User: A binder for this site on a BLUF domain-containing protein from Gammaproteobacteria has to cover hydrophobic patches while accommodating the acidic and basic side chains around them. What chemistry suits such a mixed surface?

Target: MPLCAIAYVSDVAGPLSAAHLDALVEDAIRFNSLAGVTGVLLYDGSRFLQYFEGPDDGVSAVHERVLQARSHRAIQKLGHARVPQRYFPYWSMRWLGVEPTQIAGLSAGDWEAFADRILGGPPVDSAMERLMRFVAPHLPERAGVQQTRSSAE

Starting minibinder, 63 residues: MSEEEKQLEKKLKRYNKIFQKYEKRGIGEEDEKFLKFRKEERELLKRLWKYYKENPEKYKYGL

Predicted starting complex, target first:
């Protein structure tokens, strides 16, 4: 199945408690799960950085919703590319608190190398590698044992 | 939530389970059955998104 991904950075529109952020993410989980989209959201108190992935039509629908959302403004797309697999298949959306320097570093990263992992490109300095390294401590404990067995239905 | 919306979400959830299995097996656009399911799912998703856009107060645009 062809998969694509989008990453963006944005400014949070107003004061945001953890409870308010949880509510926004729960709403995103509902829509993203129906669209077949998985991803992560980073929040540093003033900015969002979000990465999401899935089938083209699902990613397009989620992206349109992101662009119309009132929770943020000044949305800057960082990357949009085909990907060989899901990098965060675990969550329809998961938010993580980060330091402002982490979002700044990712925003300034090389998102043009976004899909280089497909072709065995340079391994270490891509923004995607930095994102994966940041998220790694938060993965479910069984994440390295990815399921190849089918679910019963 | 309306009955139509509930049925739409139920169908989308079922299709996403099917696609997760296809994805894990590496089945894609070469498969005629996969393509049929993708077309059907795409139409359902368009209807869902239209419903959300027409009811913004109800669905709290998140992210």
């Amino acid at each position: 199945m062809p998969l694509c991904a989008i990453a963006y950075v944005s400014d949070v529109a107003g004061p945001l408690s953890a409870a308010h952020l949880d509510a926004l993410v729960e709403d995103a989980i509902r829509f993203n799960s129906l669209a077949g989209v998985t991803g992560v959201l980073l929040y540093d108190g003033s900015r969002f950085l979000q990465y999401f992935e899935g089938p083209d039509d699902g990613v397009s629908a989620v992206h349109e919703r992101v662009l119309q959302a009132r929770s943020h403004r000044a949305i800057q797309k960082l990357g949009h590319a085909r990907v060989p697999q899901r990098y965060f298949p675990y969550w329809s959306m998961r938010w993580l608190g980060v330091e402002p320097t982490q979002i700044a570093g990712l925003s300034a990263g090389d998102w043009e190398a976004f899909a280089d992992r497909i072709l065995g490109g340079p391994p270490v300095d891509s923004a995607m590698e930095r994102l994966m390294r940041f998220v790694a401590p938060h993965l479910p404990e069984r994440a390295g044992v990815q399921q190849t067995r089918s679910s019963a239905e | 939530m309306s009955e139509e919306e509930k049925q739409l979400e139920k169908k989308l959830k079922r299709y996403n389970k099917i696609f997760q299995k296809y994805e894990k097996r590496g089945i894609g656009e070469e498969d005629e059955k996969f393509l049929k399911f993708r077309k059907e799912e795409r139409e359902l998703l368009k209807r869902l998104w239209k419903y959300y856009k027409e009811n913004p107060e109800k669905y709290k645009y998140g992210l």

Reply: We can compare each candidate with the template, the best design so far. All structures and binding effects here are computed predictions, not measurements.

User: What do binder mutations F19->Y and K60->R do?

Reply: F19, in helix 1, grazes target M1, and K60, in helix 3, grazes target D27 and R65. The pair is predicted to be helpful and enters the template. Y19 rests against target M1 and P55 and hydrogen-bonds to the P2 backbone, while R60 meets target Q68 and pairs backbones with R70, despite their like charges. Either mutation could supply the gain.

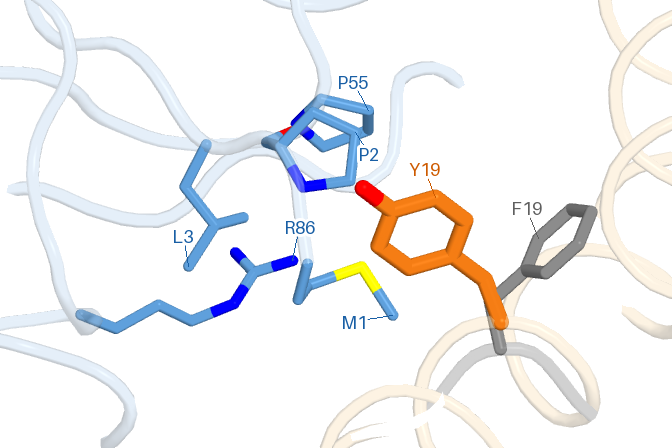
F19->Y near target M1, P2 and P55, with the old side chain gray, the new one orange and target residues blue. In every panel, a dashed line is a polar contact in that particular model; the discussion ignores those that don't recur across predictions.

User: How about Y19->L, R42->M and R60->K?

Reply: Besides altering those same positions, this replaces R42 in helix 2, which forms salt bridges with target D56 and D57. The combination is predicted to be harmful. L19 and K60 have no lasting partners, and M42 touches target D57 without offsetting its charge. Lost polar contacts probably matter, but the blame cannot be divided.

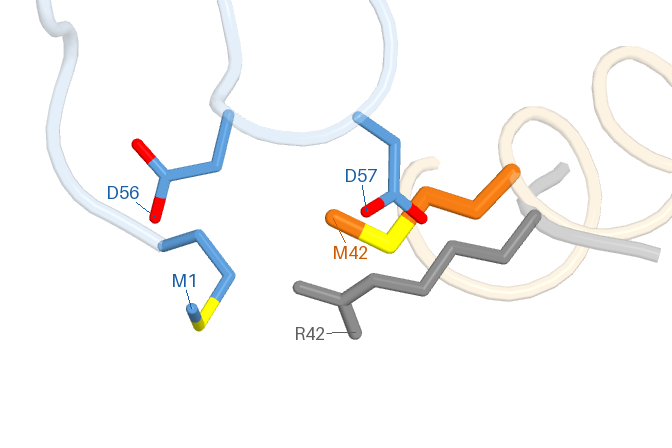
R42->M beside target D56 and D57.

User: And G28->Y?

Reply: This loop glycine only brushes target M1. Replacing it is predicted to be harmful. Tyrosine finds no steady partner, and binder E23 loses contact with target M1. The loop may need glycine's backbone freedom.

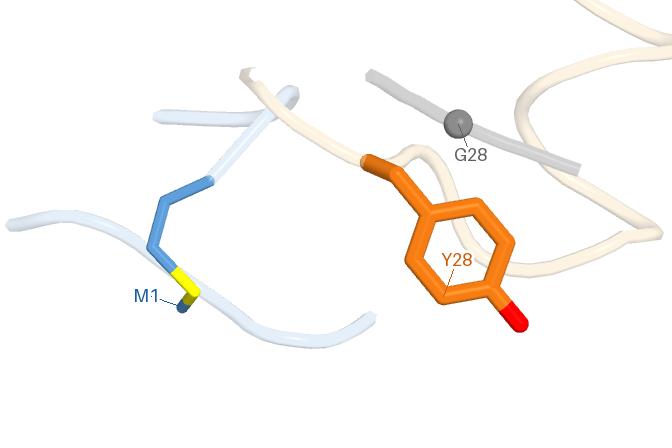
G28->Y near target M1.

User: What happens with R38->K?

Reply: R38, in helix 2, bridges target D56 and D57. Lysine is predicted to be harmful here. It still touches both but forms a salt bridge only with D56, suggesting that arginine's broad guanidinium group spans the acidic pair better.

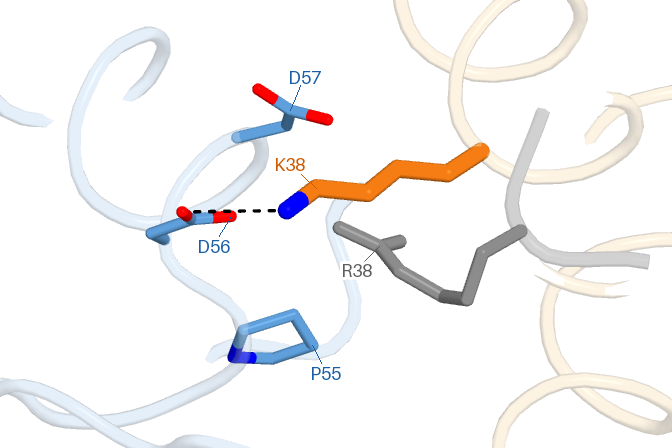
R38->K beside target P55, D56 and D57.

User: What of Q20->I, E29->K and F34->L?

Reply: Q20 has no regular partner, E29 lies against target P2, and F34 covers target M1 and P2. Together the mutations are predicted to be very harmful. No reliable binding pose emerges, so disrupted packing around the target's N-terminus is only a possible cause.

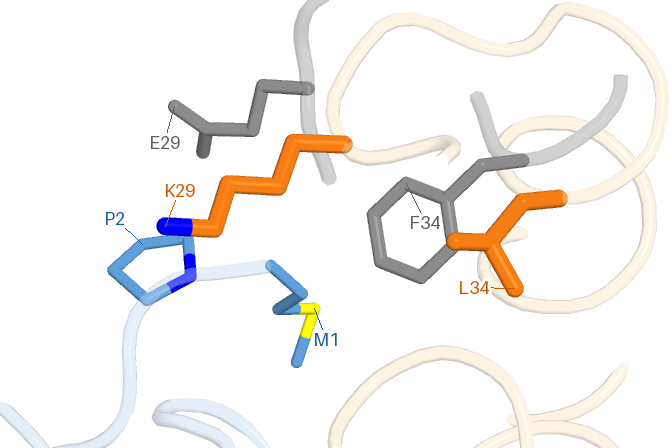
E29->K and F34->L near target M1 and P2.

User: How do E23->V, W49->F and K53->H fare?

Reply: E23 contacts target M1 and L3 and pairs with R86. W49 touches target F31, A35 and A61, and K53 pairs with target E64. This set is predicted to be severely harmful, leaving the pose uncertain. Removing complementary charges could explain it, though no mutation is isolated.

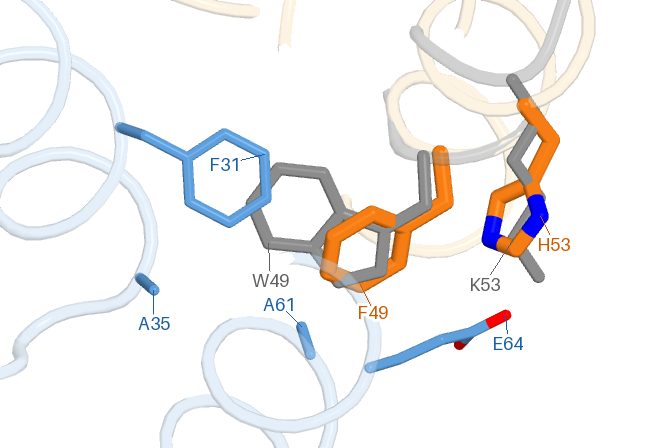
W49->F and K53->H, overlaid on the template's pose, near target F31, A35, A61 and E64.

User: What about Y61->S?

Reply: Y61, in helix 3, leans on target L24 and D27. Serine is predicted to be very helpful and joins the template. It hydrogen-bonds to target R65, while binder W49 gains a hydrogen bond to target E64. A small polar residue may let this end of the binder settle better than a bulky ring does.

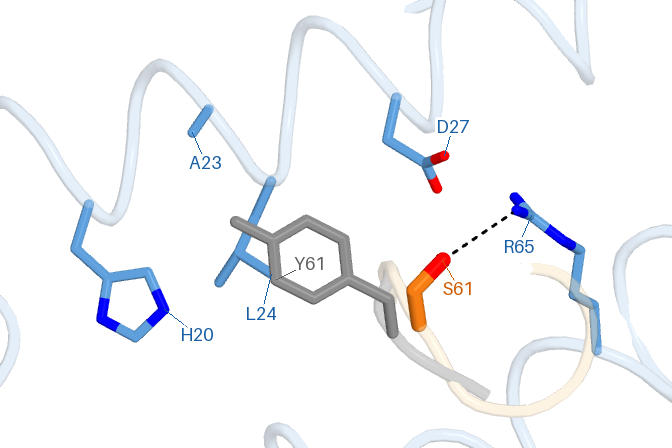
Y61->S among target L24, D27 and R65.

User: And R42->K with L63->I?

Reply: R42 now pairs with target D56 and touches D57, while the terminal L63 nestles against target L24, L41 and F48. The mutations are predicted to be harmless, with no clear gain, so the template stays. Both keep those contacts and I63 adds target H72, consistent with conserved charge and hydrophobicity.

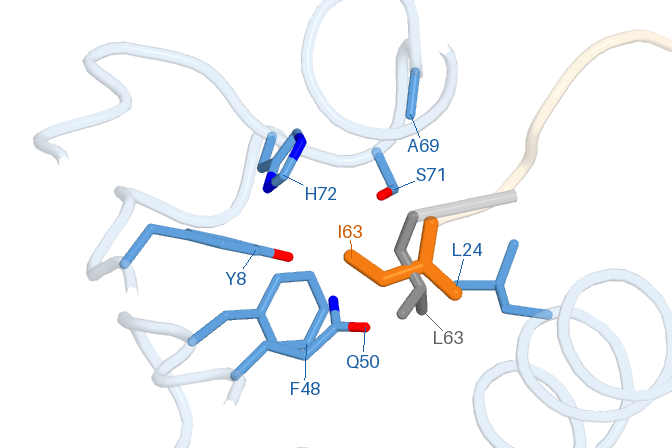
L63->I among target L24, F48 and H72.

User: Suppose L63->I comes with F37->L?

Reply: L63 occupies that hydrophobic patch, whereas F37, in helix 2, has no steady target contact. This pairing is predicted to be very harmful. I63 makes the same contacts as in the previous candidate, so suspicion falls on F37->L. The phenylalanine may support the binder's own fold, since the interface changes explain little.

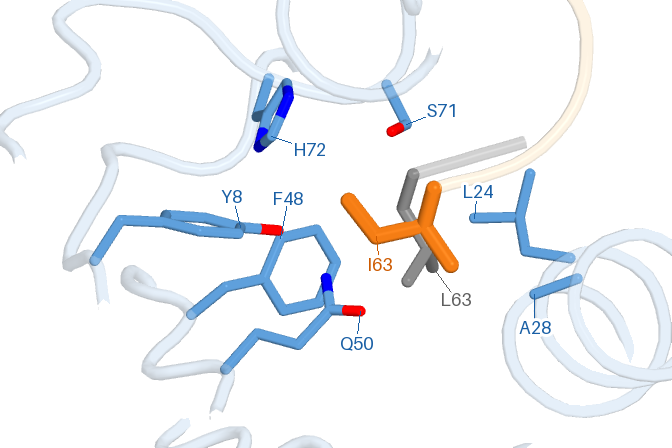
L63->I near target L24, A28, F48 and H72.

User: What does L48->Y do?

Reply: L48, in helix 2, sits against target L34. Tyrosine is predicted to be harmful. It reaches target F31 as well, but binder K58 loses its backbone hydrogen bond to target R65, and binder L63 leaves target L24. The larger ring may shift the binder's seating.

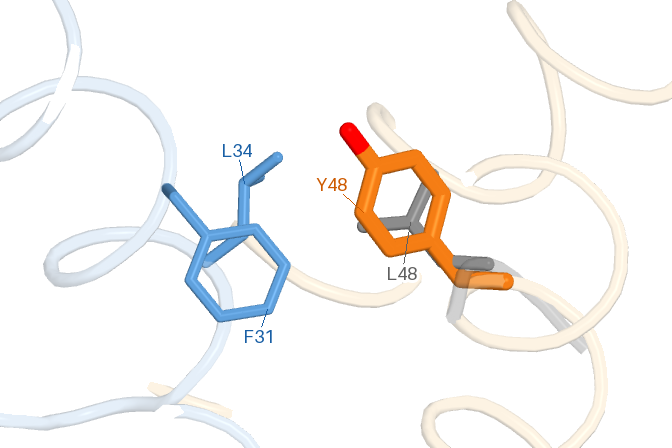
L48->Y beside target F31 and L34.

User: How about F34->D, L45->M and K53->L?

Reply: F34 covers target M1 and P2, L45 meets target A35 and D57, and K53 only skims target E64 in this template. The trio is predicted to be strongly harmful, and no dependable pose remains. Putting aspartate against a nonpolar surface is one plausible cause among several.

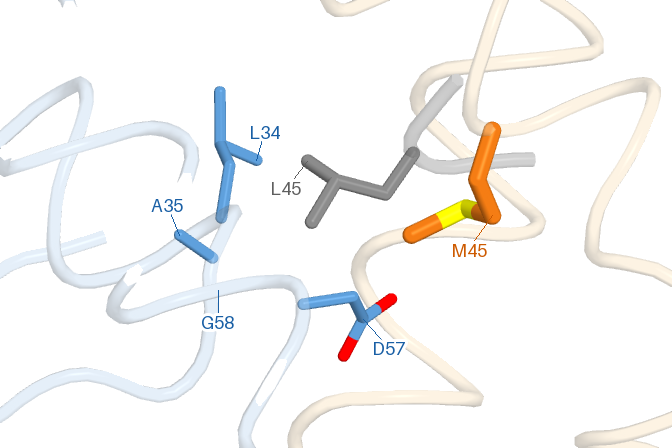
L45->M, overlaid on the template's pose, near target A35 and D57.

User: And Y51->V, P56->K and L63->I?

Reply: Of these residues, only L63 steadily touches the target, at its hydrophobic patch. The changes are predicted to be harmless and are not kept. I63 retains the patch and adds a backbone hydrogen bond to target Q50, K56 grazes target R70, and V51 stays out of contact. Positions 51 and 56 seem peripheral.

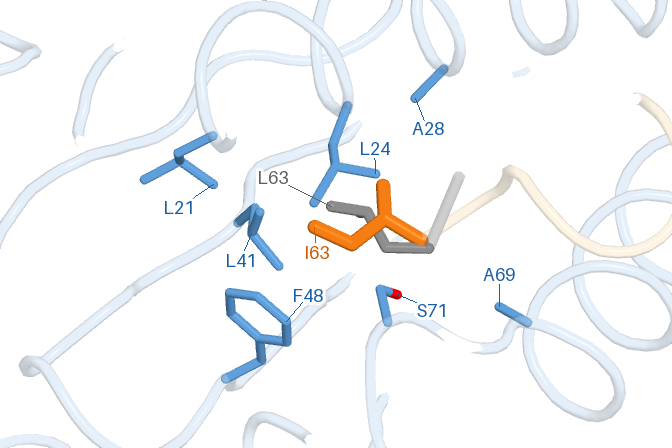
L63->I among target L24, L41 and F48.

User: What follows from L48->V, Y59->I and L63->F?

Reply: L48 touches target L34, Y59 hydrogen-bonds to target E64 and meets Q68, and L63 holds the patch. This candidate's mutations are predicted to be very harmful. V48 scarcely reaches target L34, I59 moves to target R65, and F63 adds target A28 and Q50. Backbone hydrogen bonds to target R65 and R70 disappear, perhaps outweighing the extra packing.

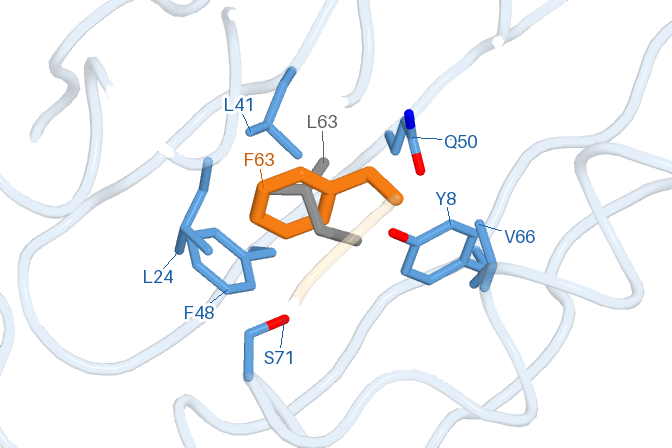
L63->F among target L24, L41, F48 and Q50.

User: What about E23->Y alone?

Reply: E23, in helix 1, lies against target M1 and L3 and forms a salt bridge with R86. By itself this mutation is predicted to be severely harmful. The binder can no longer be placed reliably, which suggests that the position needs glutamate's charge, cannot fit a ring, or both.

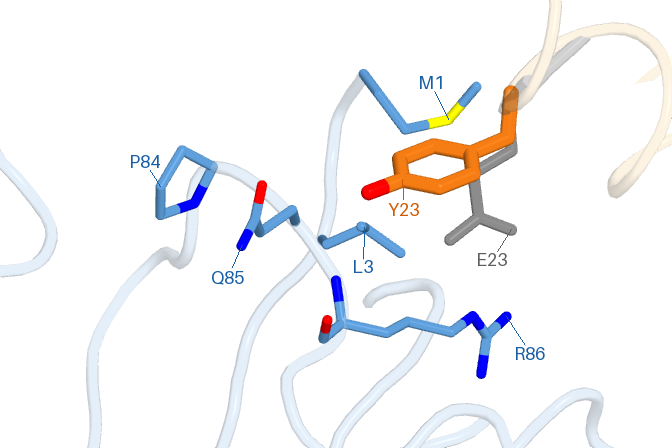
E23->Y, overlaid on the template's pose, near target M1, L3 and R86.

User: How do R42->K, W49->I and L63->I fare?

Reply: R42 faces the acidic pair and L63 the hydrophobic patch, while W49 contacts target F31 and R65 and hydrogen-bonds to E64. The set is predicted to be helpful, and all three enter the template. K42 and I63 keep their predecessors' partners, while I49 just brushes target F31 and A61. Since the other two were neutral together, W49->I makes the difference in this background. Less bulk may help binder Y59 form its new packing against target R65.

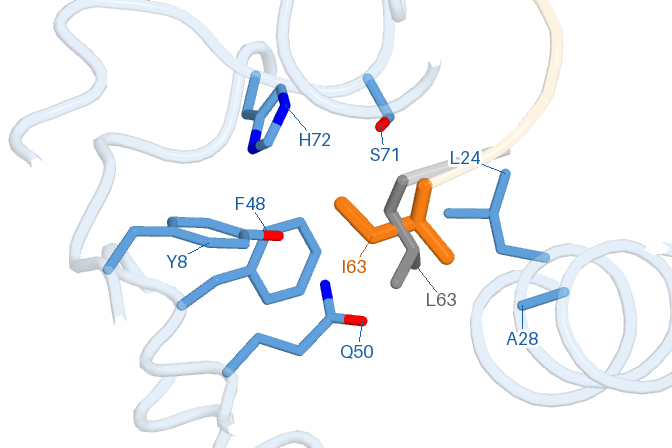
L63->I beside target L24, F48, Q50 and H72.

User: What of I49->V, Y51->V and P56->K?

Reply: I49 has only those light contacts, and Y51 and P56 have none that persist. These are predicted to be harmless, leaving the template unchanged. V49 rests on target F31 and K56 skims target R70, so another compact hydrophobic residue apparently serves at position 49.

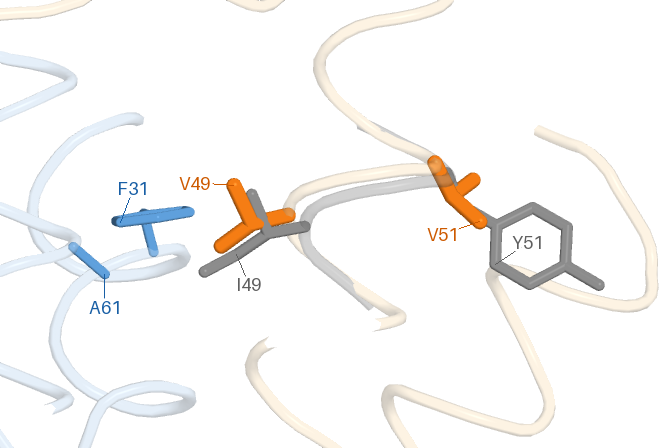
I49->V and Y51->V with target F31 and A61.

User: And E9->M, E23->Y and K53->Y?

Reply: The original residues form salt bridges with target R30, R86 and E64, respectively. Replacing them is predicted to be very harmful, with no trustworthy pose. E23->Y did as much alone, so this says little about positions 9 and 53.

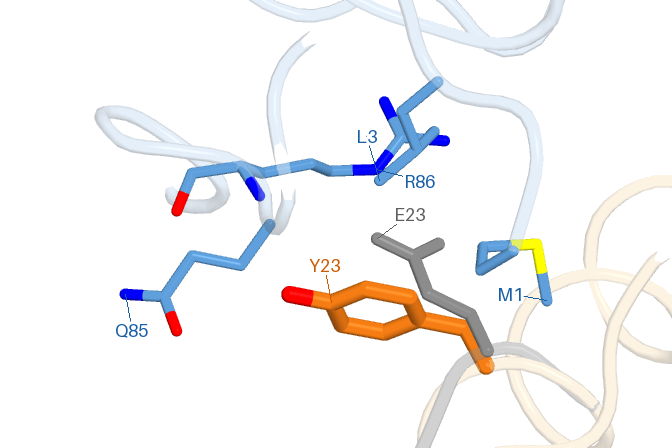
E23->Y, overlaid on the template's pose, beside target M1, L3, Q85 and R86.

User: What happens with R14->E and Q20->R?

Reply: Neither of these helix 1 residues steadily touches the target. The pair is predicted to be harmless and is not adopted. E14 remains unengaged, while R20 lies against target R86, where charge repulsion may cancel any benefit from packing.

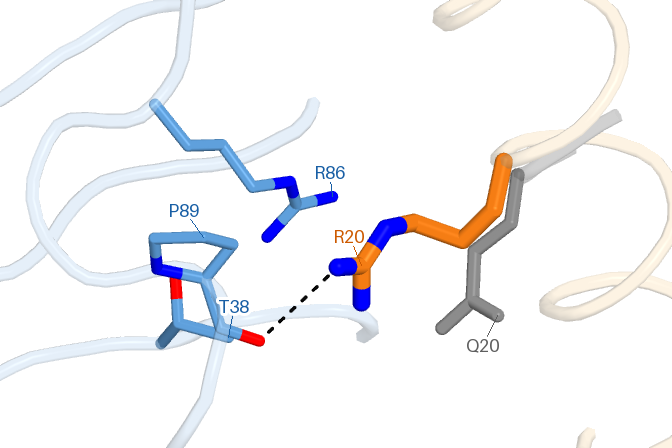
Q20->R near target T38, R86 and P89.

User: How about N16->M and R38->Y?

Reply: N16 hydrogen-bonds to the backbone of target S33 and L34, and R38 bridges target D56 and D57. The exchange is predicted to be harmless, and the template stands. M16 meets target G36, while Y38 contacts target P2 and P55 and hydrogen-bonds to both aspartates. These contacts may compensate for the lost salt bridges.

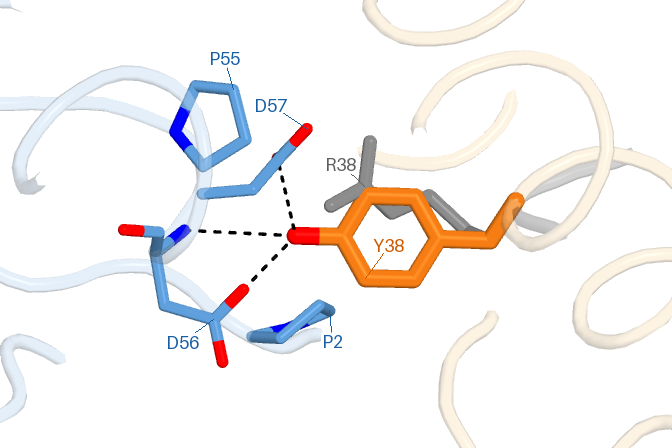
R38->Y among target P2, P55, D56 and D57.

User: Which design is best overall, and what does this target want?

Reply: The best carries F19->Y, R42->K, W49->I, K60->R, Y61->S and L63->I. It is predicted to be far better than the start, with a confidently modelled interface.

Its sequence: MSEEEKQLEKKLKRYNKIYQKYEKRGIGEEDEKFLKFRKEEKELLKRLIKYYKENPEKYRSGI

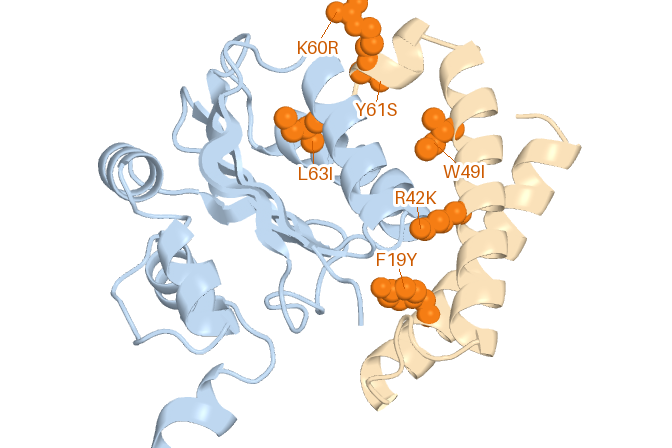
The whole complex, with the target pale blue, the binder pale orange and side chains that differ from the start as orange spheres.

Around the target's N-terminus, the predictions favor aromatic binder residues Y19 and F34, although the evidence for each comes from combined mutations. They favor glutamate at binder position 23, opposite target R86. Target D56 and D57 suit a positive residue at binder 42 and a side chain at 38 that bonds to both: arginine, or tyrosine when accompanied by M16.

Along target F31, L34 and A35, the predictions favor moderately sized hydrophobic residues, with leucine at binder 45 and 48 and isoleucine or valine at 49. Near the binder's tail, they favor small, polar S61, backbone hydrogen bonds to target R65 and R70, and leucine or isoleucine at binder 63 against target L24, L41 and F48.

They argue against tyrosine at binder 23, 28 or 48, lysine at 38 and, less certainly, replacing F34 or F37. Extra contacts from a larger side chain do not by themselves improve predicted binding.